The target is the DUF2635 domain-containing protein from Methylococcaceae.

Target sequence: MDKLFLKPAINPATNAPYLIRMPENSHQHLPADGTVVPNNRYWREHLKDGSVEVVEPAKAPAKPKAEPVKQEQ

Starting antibody Fv, with the heavy and light chains each numbered sequentially: VH: QVQLQESGPGLVKPSETLSVTCTVSGGSITDSDYEWGWIRQPPGKGLEWIGSIDDDRFATYNPSLKSRVTISVDTSKNQFSLKLSSVTAADTAVYYCARMDYRLSHDDEGFWGGAFDHWGQGTLVTVSS VL: DIQMTQSPSTLSASVGDSVTITCRASQSIYKELAWYQQKPGKAPKLLIYKASSLQSGVPSRFSGSGSGTEFTLTISSLQPDDFATYYCQQTYDPPYTFGQGTKLEIK

The predicted pose of the binder on its target:
């Protein structure tokens, strides 16, 4: 597994996607429809804690709808 | 002070499996601040990252070698090992083990890279018939 | 995979000179770049991490700069001990690829 296509999981407390900052640019969050990310320790930790999910790469990322706001980590 | 030391047979026949073990002292391979890597260098050539393994035993491999490479840990001996199957003369190289320190790329948001801050001295493995 | 291209491949300079080695990434690696020094028969030694941070114990005449796809290592006031081969490495996205190296020869 060389590359990861990840999207935020749904936070059961808020019923909205987790808001996960992109480490490359903290003003951006992981898009709700997901994106390709590095297979590094940062993203592996989010897989372990269940805040992100793997998405099949064959699904092209659509432009996401306005991202739900309201997550804290 | 962390120290890394490679060990293994220096000569491997073609088509067989190359095996090198790195013994870590002065630190623990279960420390989540680090991952443990294998890098090789053919004589007179550049450096090639082979793969790394983290404290949770998750391994990442260079795609050019992925079908032939396995990295494993033995936490009871504080060691991690490289196996490379089906070797040819192109696999003759000095094999280094090294520690990647995630904190060397860290901001407060998490770990997303690092740098190899400690290296073993290297061991030459020659593939020869 | 991210390709790292160093230039020049070989550099000759005199003691006291200031030299610059460049490293180009095939896509943005942000600041996740390391520089290593390697002397013959020895393991690489970390000089610079996160593009511009100096590793402990490394002389201050070494400096790094850049972000995105363009990076430089500068050695000011070159010393005889600086004769070595220098490698950049990206640590943003596996495989963690190295540049092909720059051999610095002291005249």
């Amino acid at each position: 597994m060389d590359k990861l296509f990840l999207k935020p999981a749904i936070n059961p407390a808020t019923n909205a996607p987790y808001l996960i900052r992109m480490p490359e640019n903290s003003h951006q969050h992981l898009p709700a429809d997901g994106t390709v990310v590095p297979n590094n320790r940062y993203w592996r930790e989010h897989l372990k804690d269940g805040s992100v999910e793997v998405v099949e790469p064959a699904k092209a990322p659509a432009k996401p709808k306005a991202e739900p706001v309201k997550q804290e980590q | 002070q962390v120290q890394l030391q490679e060990s293994g047979p220096g000569l491997v026949k073609p088509s067989e499996t190359l095996s090198v073990t790195c013994t870590v002292s002065g630190g623990s391979i279960t420390d989540s601040d680090y991952e443990w890597g294998w890098i090789r260098q053919p004589p007179g050539k550049g450096l090639e990252w082979i793969g790394s393994i983290d404290d949770d035993r998750f391994a990442t491999y260079n795609p050019s070698l992925k079908s032939r490479v396995t990295i494993s840990v033995d936490t009871s001996k504080n060691q991690f090992s490289l196996k490379l199957s089906s070797v040819t003369a192109a696999d003759t190289a000095v094999y280094y083990c090294a520690r990647m320190d995630y904190r060397l790329s860290h901001d407060d948001e998490g770990f997303w890279g690092g740098a190899f801050d400690h290296w073993g001295q290297g061991t030459l493995v020659t593939v020869s018939s | 995979d991210i390709q790292m291209t160093q230039s020049p491949s070989t550099l000759s300079a005199s003691v006291g000179d200031s030299v610059t080695i460049t490293c180009r990434a095939s896509q943005s690696i942000y600041k996740e770049l390391a520089w290593y020094q390697q002397k013959p028969g020895k393991a690489p030694k970390l000089l610079i991490y996160k593009a511009s941070s100096l590793q402990s114990g490394v002389p201050s005449r070494f400096s790094g700069s850049g972000s995105g796809t363009e990076f430089t290592l500068t050695i000011s006031s070159l010393q005889p001990d600086d004769f070595a081969t220098y490698y950049c490495q990206q640590t943003y996205d596996p495989p963690y690829t190295f540049g092909q190296g720059t051999k610095l020869e002291i005249k």

All structures and binding effects here come from computation, not measurement.

Does the antibody bind the target better with light proline 94 changed to alanine?

Prediction: Yes, better. In CDR-L3, Pro94 rests against target Asn39. Ala94 keeps that contact and adds a backbone-to-backbone hydrogen bond, plausibly because alanine has the amide hydrogen that proline lacks. The pose also shifts, which may contribute. Heavy Asp54 trades its salt bridge with target Arg44 for one with Lys48 and nears Glu45, heavy Phe58 meets target Lys48, and heavy Asp55 loses its bridge to target Arg41. This design becomes the incumbent, the best so far and the base for further replacements.

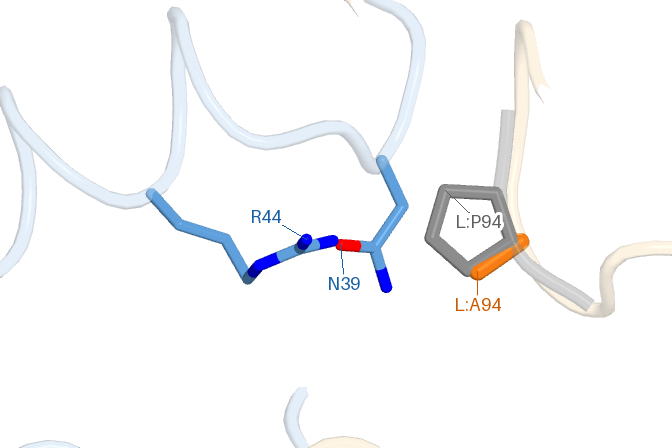
Light proline 94 to alanine near target Asn39 and Arg44, with the old binder laid onto the new pose, the old side chain gray, the new one orange and target residues blue. In every panel, a dashed line is a polar contact in that particular model; the description keeps to bonds found in a majority of the models.

Which binds more strongly, the incumbent or a design changing light tyrosine 96 to aspartate?

Prediction: The incumbent, by far. Tyr96 in CDR-L3 hydrogen-bonds to target Arg44. Aspartate could in principle pair with arginine, but this design has no reliable pose. A short, charged side chain may be a poor filler for the space a ring occupies.

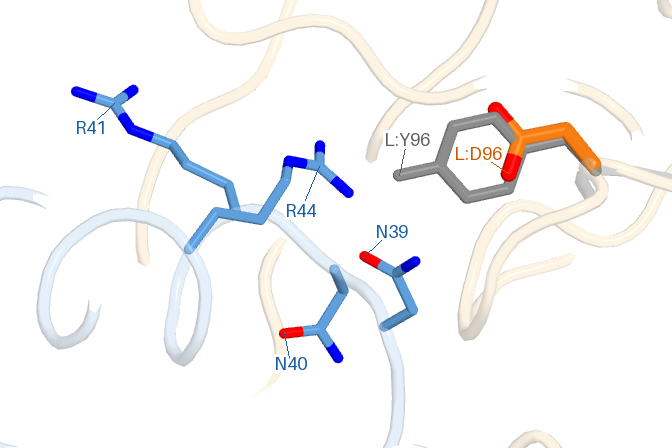
Light tyrosine 96 to aspartate, overlaid on the earlier pose near target Asn40, Arg41 and Arg44.

Should changing heavy aspartate 54 to histidine, heavy aspartate 56 to glycine and heavy tyrosine 102 to glycine make binding worse?

Prediction: Yes, far worse. Both CDR-H2 aspartates form salt bridges with target Lys48, and Tyr102 in CDR-H3 lies against target Arg41. With all three replaced, the antibody cannot be placed with confidence, and no single replacement can be blamed.

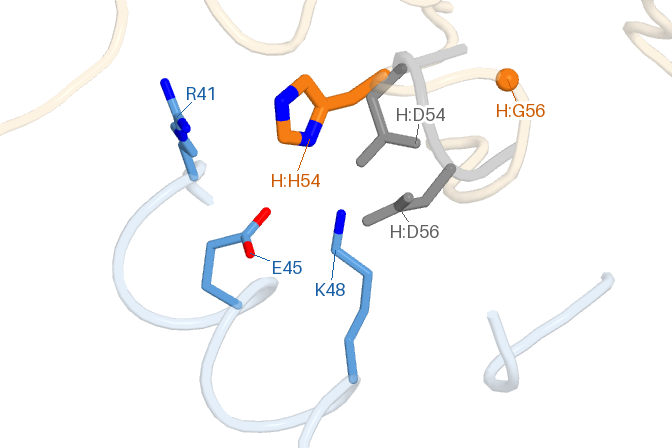
Heavy aspartate 54 to histidine and aspartate 56 to glycine, overlaid on the earlier pose near target Arg41, Glu45 and Lys48.

Does changing heavy phenylalanine 58 to valine, light glutamine 27 to lysine and light tyrosine 96 to valine weaken or strengthen the association?

Prediction: It weakens it greatly. In the incumbent, heavy Phe58 leans on target Arg44 and Lys48, light Gln27 grazes target Lys3, and light Tyr96 bonds to target Arg44. Losing two rings or bringing two lysines together could hurt, but the new pose is too uncertain to tell.

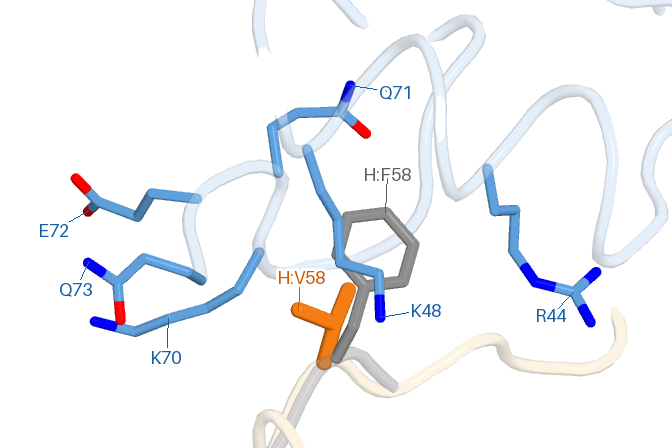
Heavy phenylalanine 58 to valine, overlaid on the earlier pose near target Arg44 and Lys48.

Is binding better with heavy aspartate 54 changed to phenylalanine?

Prediction: No, far worse. Asp54 sits near the like charge of target Glu45 but pairs with target Lys48. Phenylalanine gives no dependable pose, suggesting that the lost salt bridge or the added bulk outweighs any relief from repulsion.

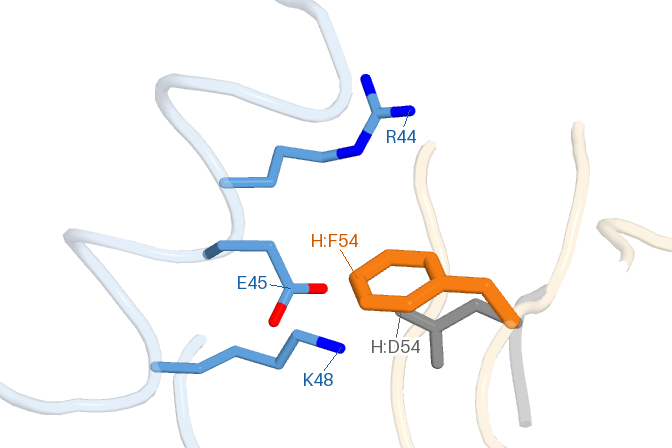
Heavy aspartate 54 to phenylalanine, overlaid on the earlier pose near target Arg44, Glu45 and Lys48.

Rank light aspartate 93 to glycine against the incumbent: which binds more strongly?

Prediction: Neither; they look equivalent. Asp93 in CDR-L3 contacts target Pro38 and hydrogen-bonds to the backbone of target Asn39, while Gly93 only brushes them. The pose shifts, moving heavy Pro63 from target Met1 to Asp2. The side chain of light Asp93 seems dispensable, but the incumbent stays.

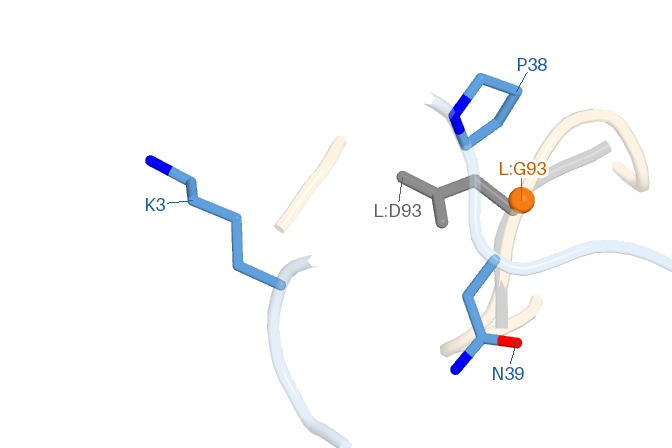
Light aspartate 93 to glycine beside target Lys3, Pro38 and Asn39.

Should a design changing heavy aspartate 56 to serine, light alanine 94 to asparagine and light tyrosine 96 to threonine bind worse than the incumbent?

Prediction: Yes, worse. Heavy Ser56 holds target Lys48 by a hydrogen bond in place of a salt bridge. Light Asn94 preserves the contacts with target Asn39, while light Thr96 loses the bond to target Arg44 and finds no steady partner. The changes at 56 and 96 are the likelier causes, though neither is isolated.

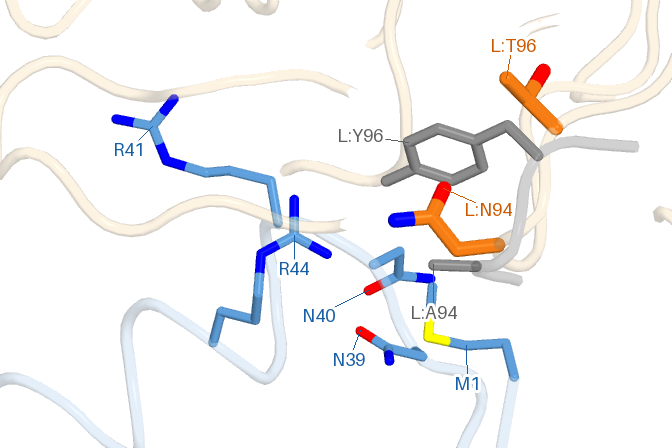
Light alanine 94 to asparagine and tyrosine 96 to threonine beside target Asn39, Asn40 and Arg44.

Is the association weakened or strengthened by changing heavy alanine 59 to proline, heavy tryptophan 112 to aspartate and light tyrosine 96 to tryptophan?

Prediction: Greatly weakened. Heavy Ala59 has no steady target contact, light Tyr96 bonds to target Arg44, and Trp112 in CDR-H3 covers target Pro23 and Glu24. No trustworthy pose emerges. Aspartate might be repelled by that glutamate, or proline might distort CDR-H2, but the three effects cannot be separated.

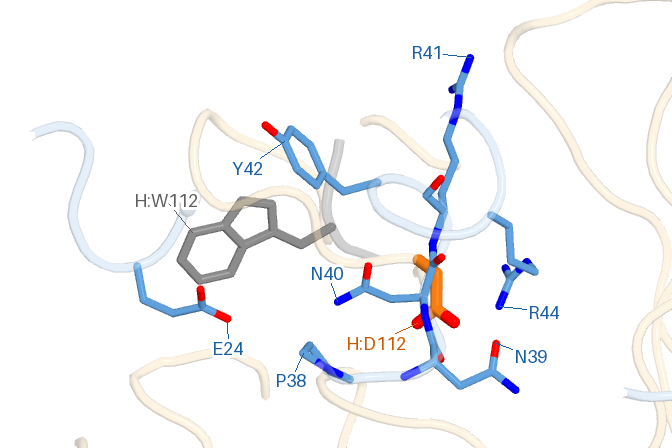
Heavy tryptophan 112 to aspartate, overlaid on the earlier pose near target Glu24, Asn40 and Tyr42.

Does the antibody bind better with heavy phenylalanine 58 changed to histidine, light tyrosine 92 to arginine and light tyrosine 96 to phenylalanine?

Prediction: No, far worse. Light Tyr92 lies against target Glu24 and Pro38, hydrogen-bonding to Glu24 and, through its backbone, to target Asn40. The design removes that ring, alters the heavy-chain ring on target Arg44 and Lys48, and deletes the hydroxyl of light Tyr96. Its placement is unresolved, so the cause remains open.

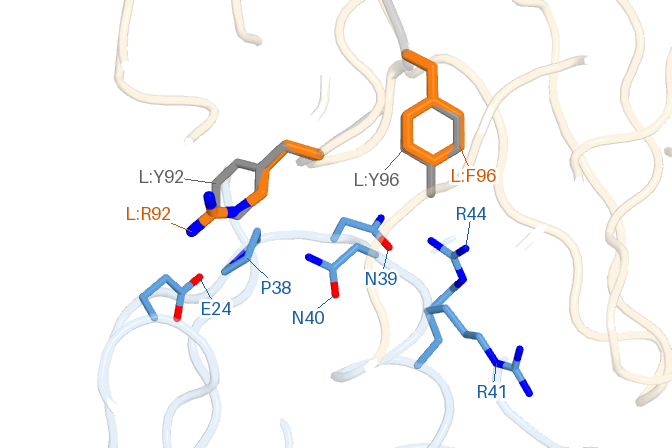
Light tyrosine 92 to arginine and tyrosine 96 to phenylalanine, overlaid on the earlier pose near target Glu24, Pro38 and Arg44.

Which binds more strongly, the incumbent or a design changing light aspartate 93 to phenylalanine?

Prediction: The incumbent, by a wide margin. Asp93 fits against target Pro38 and Asn39, whereas phenylalanine yields no convincing pose. Since glycine is tolerated here, the bulky ring is a likelier problem than the missing charge.

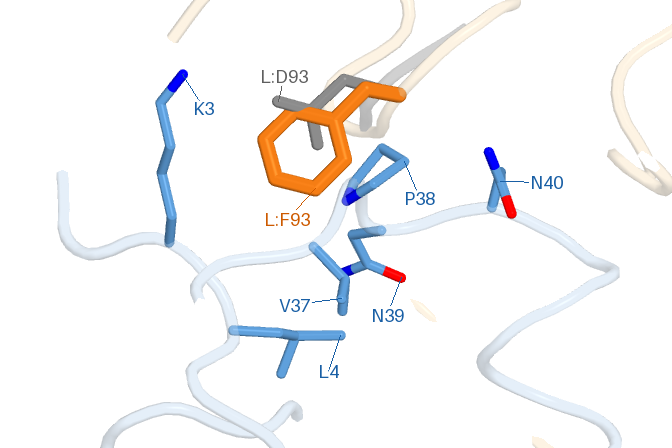
Light aspartate 93 to phenylalanine, overlaid on the earlier pose near target Lys3, Pro38 and Asn39.

Should we expect worse binding from changing heavy phenylalanine 58 to aspartate, heavy tyrosine 61 to isoleucine and heavy tryptophan 112 to leucine?

Prediction: Yes, far worse. The design gives up the Phe58 ring on target Arg44 and Lys48 and the Trp112 ring on target Pro23 and Glu24. Heavy Tyr61 has no steady target contact but might support its own loop. Without a reliable pose or separate tests, the loss belongs to the combination.

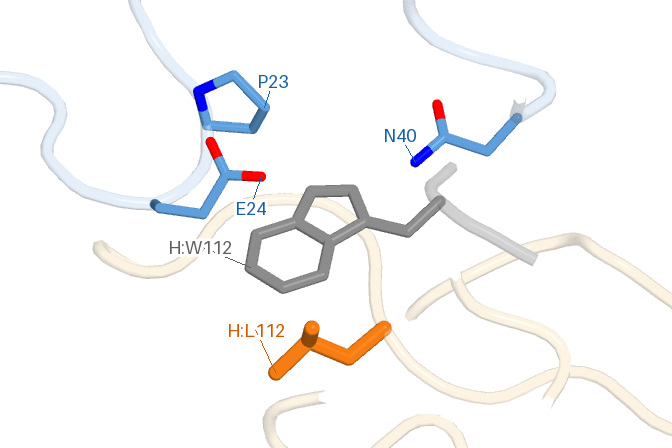
Heavy tryptophan 112 to leucine, overlaid on the earlier pose near target Pro23, Glu24 and Asn40.

Does changing heavy tyrosine 102 to phenylalanine weaken or strengthen the association?

Prediction: It weakens it. Either ring rests on target Arg41. Elsewhere, heavy Glu35 and Asp55 gain salt bridges to that arginine, and heavy Pro63 leaves target Met1. The hydroxyl appears to matter, but these contacts do not explain why.

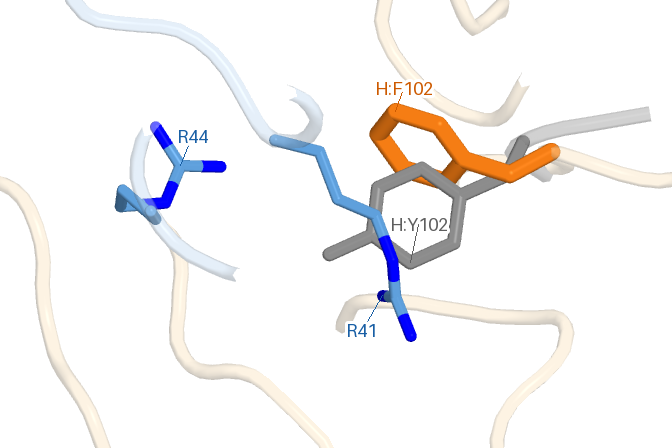
Heavy tyrosine 102 to phenylalanine beside target Arg41 and Arg44.

Is binding better with heavy alanine 59 changed to valine?

Prediction: No, about the same. Neither residue at this CDR-H2 position touches the target consistently, which probably explains the indifference. The incumbent keeps alanine.

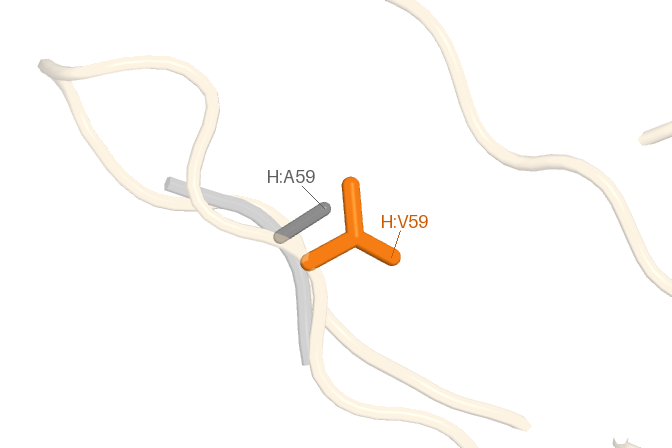
Heavy alanine 59 to valine, with no target residue close enough to draw.

Rank heavy phenylalanine 111 to glutamine against the incumbent: which binds more strongly?

Prediction: Neither; they appear level. In CDR-H3, the ring's packing against target Arg41 gives way to a hydrogen bond from glutamine, apparently an even trade. The backbone-to-backbone bond with target Tyr42 survives. The replacement is not carried forward.

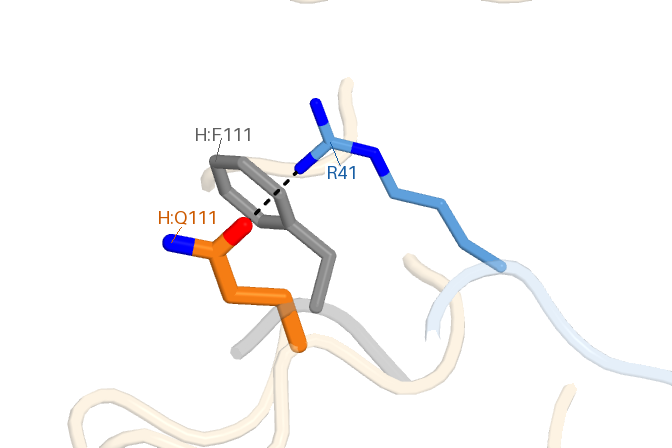
Heavy phenylalanine 111 to glutamine beside target Arg41.

Should changing heavy aspartate 55 to tyrosine make binding worse?

Prediction: No, it should bind better. Asp55 in CDR-H2 has no steady partner in the incumbent, whereas Tyr55 hydrogen-bonds to Glu45 and Lys48 on the target's helix. Tyrosine's longer reach and a hydroxyl that can both donate and accept probably suit this oppositely charged pair. This design becomes the incumbent, retaining light Ala94.

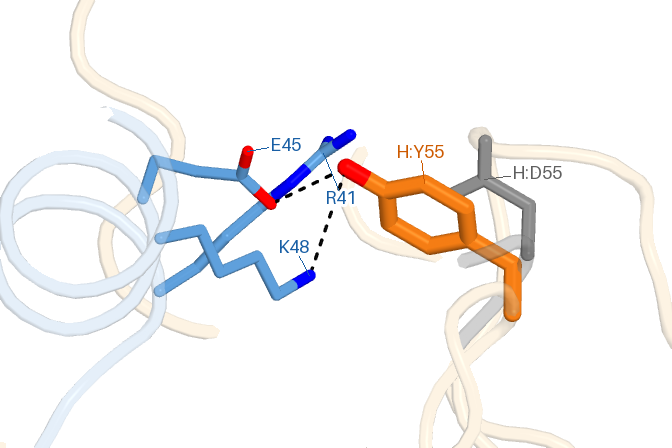
Heavy aspartate 55 to tyrosine beside target Arg41, Glu45 and Lys48.

Does changing heavy phenylalanine 58 to aspartate, heavy phenylalanine 111 to tyrosine and light tyrosine 96 to tryptophan weaken or strengthen the association?

Prediction: It strengthens it. Heavy Asp58 exchanges packing on target Arg44 and Lys48 for a salt bridge to Lys48. Heavy Tyr111 keeps the backbone bond to target Tyr42 and leans on Arg41, while light Trp96 gives up the bond to target Arg44 and settles against Asn40. Heavy Asp54 also no longer sits close to target Glu45.

All three replacements enter the incumbent, and none can claim the credit alone. Heavy Asp58 and light Trp96 each appear earlier in a design predicted to be far worse, so a poor combination does not rule out its members.

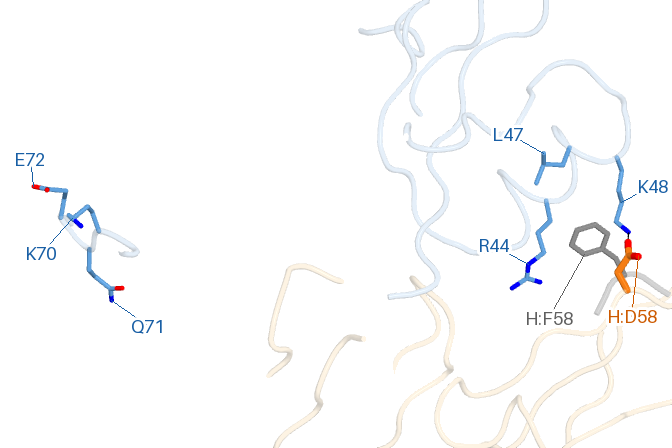
Heavy phenylalanine 58 to aspartate beside target Arg44, Leu47 and Lys48.

Does the antibody bind better with heavy tyrosine 102 changed to methionine?

Prediction: No, far worse. Methionine still lies against target Arg41, so the contacts do not account for the drop. Together with the phenylalanine result, this suggests that both tyrosine's flat ring and its hydroxyl are useful here.

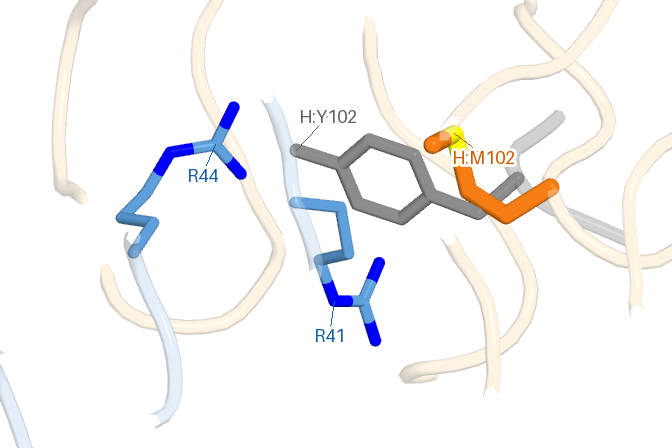
Heavy tyrosine 102 to methionine beside target Arg41 and Arg44.

Which binds more strongly, the incumbent or a design changing heavy tryptophan 112 to proline?

Prediction: The incumbent. Trp112 covers target Pro23 and Glu24 and shares a backbone hydrogen bond with target Arg41. Pro112 instead presses on target Arg41 and Tyr42. The pose shifts, and heavy Tyr111 moves onto target Pro23 and Glu24, losing its backbone bond to Tyr42. Proline's small ring and missing amide hydrogen plausibly disturb the loop's fit.

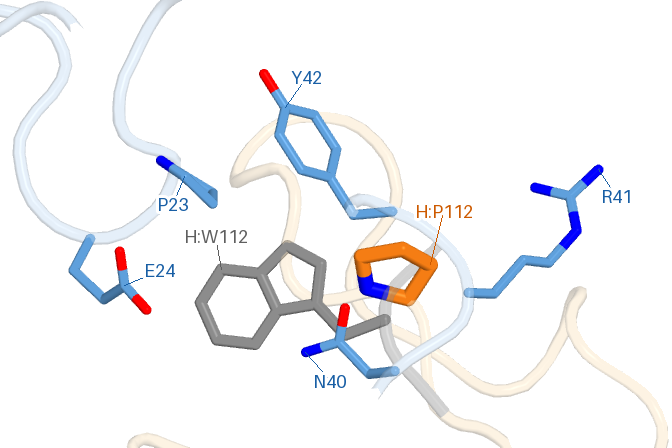
Heavy tryptophan 112 to proline beside target Pro23, Glu24, Arg41 and Tyr42.

The best design overall is predicted to bind far better than the start. Its heavy chain changes aspartate 55 to tyrosine, phenylalanine 58 to aspartate and phenylalanine 111 to tyrosine, and its light chain changes proline 94 to alanine and tyrosine 96 to tryptophan.

Final sequence: VH: QVQLQESGPGLVKPSETLSVTCTVSGGSITDSDYEWGWIRQPPGKGLEWIGSIDYDRDATYNPSLKSRVTISVDTSKNQFSLKLSSVTAADTAVYYCARMDYRLSHDDEGYWGGAFDHWGQGTLVTVSS VL: DIQMTQSPSTLSASVGDSVTITCRASQSIYKELAWYQQKPGKAPKLLIYKASSLQSGVPSRFSGSGSGTEFTLTISSLQPDDFATYYCQQTYDAPWTFGQGTKLEIK

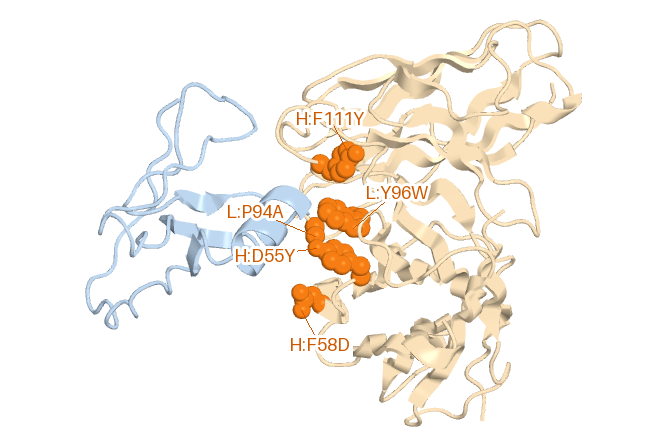
The whole final complex, with the target pale blue, the binder pale orange and side chains that differ from the start as orange spheres.

Against the target's charged helix, the predictions favor acidic residues at heavy 54, 56 and 58 around target Lys48, with a tyrosine at heavy 55 reaching target Glu45. Heavy Glu35, never varied, pairs with target Arg44. In CDR-H3 they favor tyrosine at 102 against target Arg41 and tryptophan at 112 over target Pro23 and Glu24. Heavy 111 bonds to target Tyr42 through its backbone and tolerates more than one kind of side chain.

Along the target's loops, the favored design keeps light Tyr92 against target Glu24 and Pro38, has alanine at light 94 for a backbone bond to target Asn39, and places a large aromatic ring at light 96. Light 93 accepts aspartate or glycine. The predictions argue against phenylalanine at light 93 or heavy 54, short side chains at light 96, proline at light 94 or heavy 112, and even a conservative replacement of heavy Tyr102.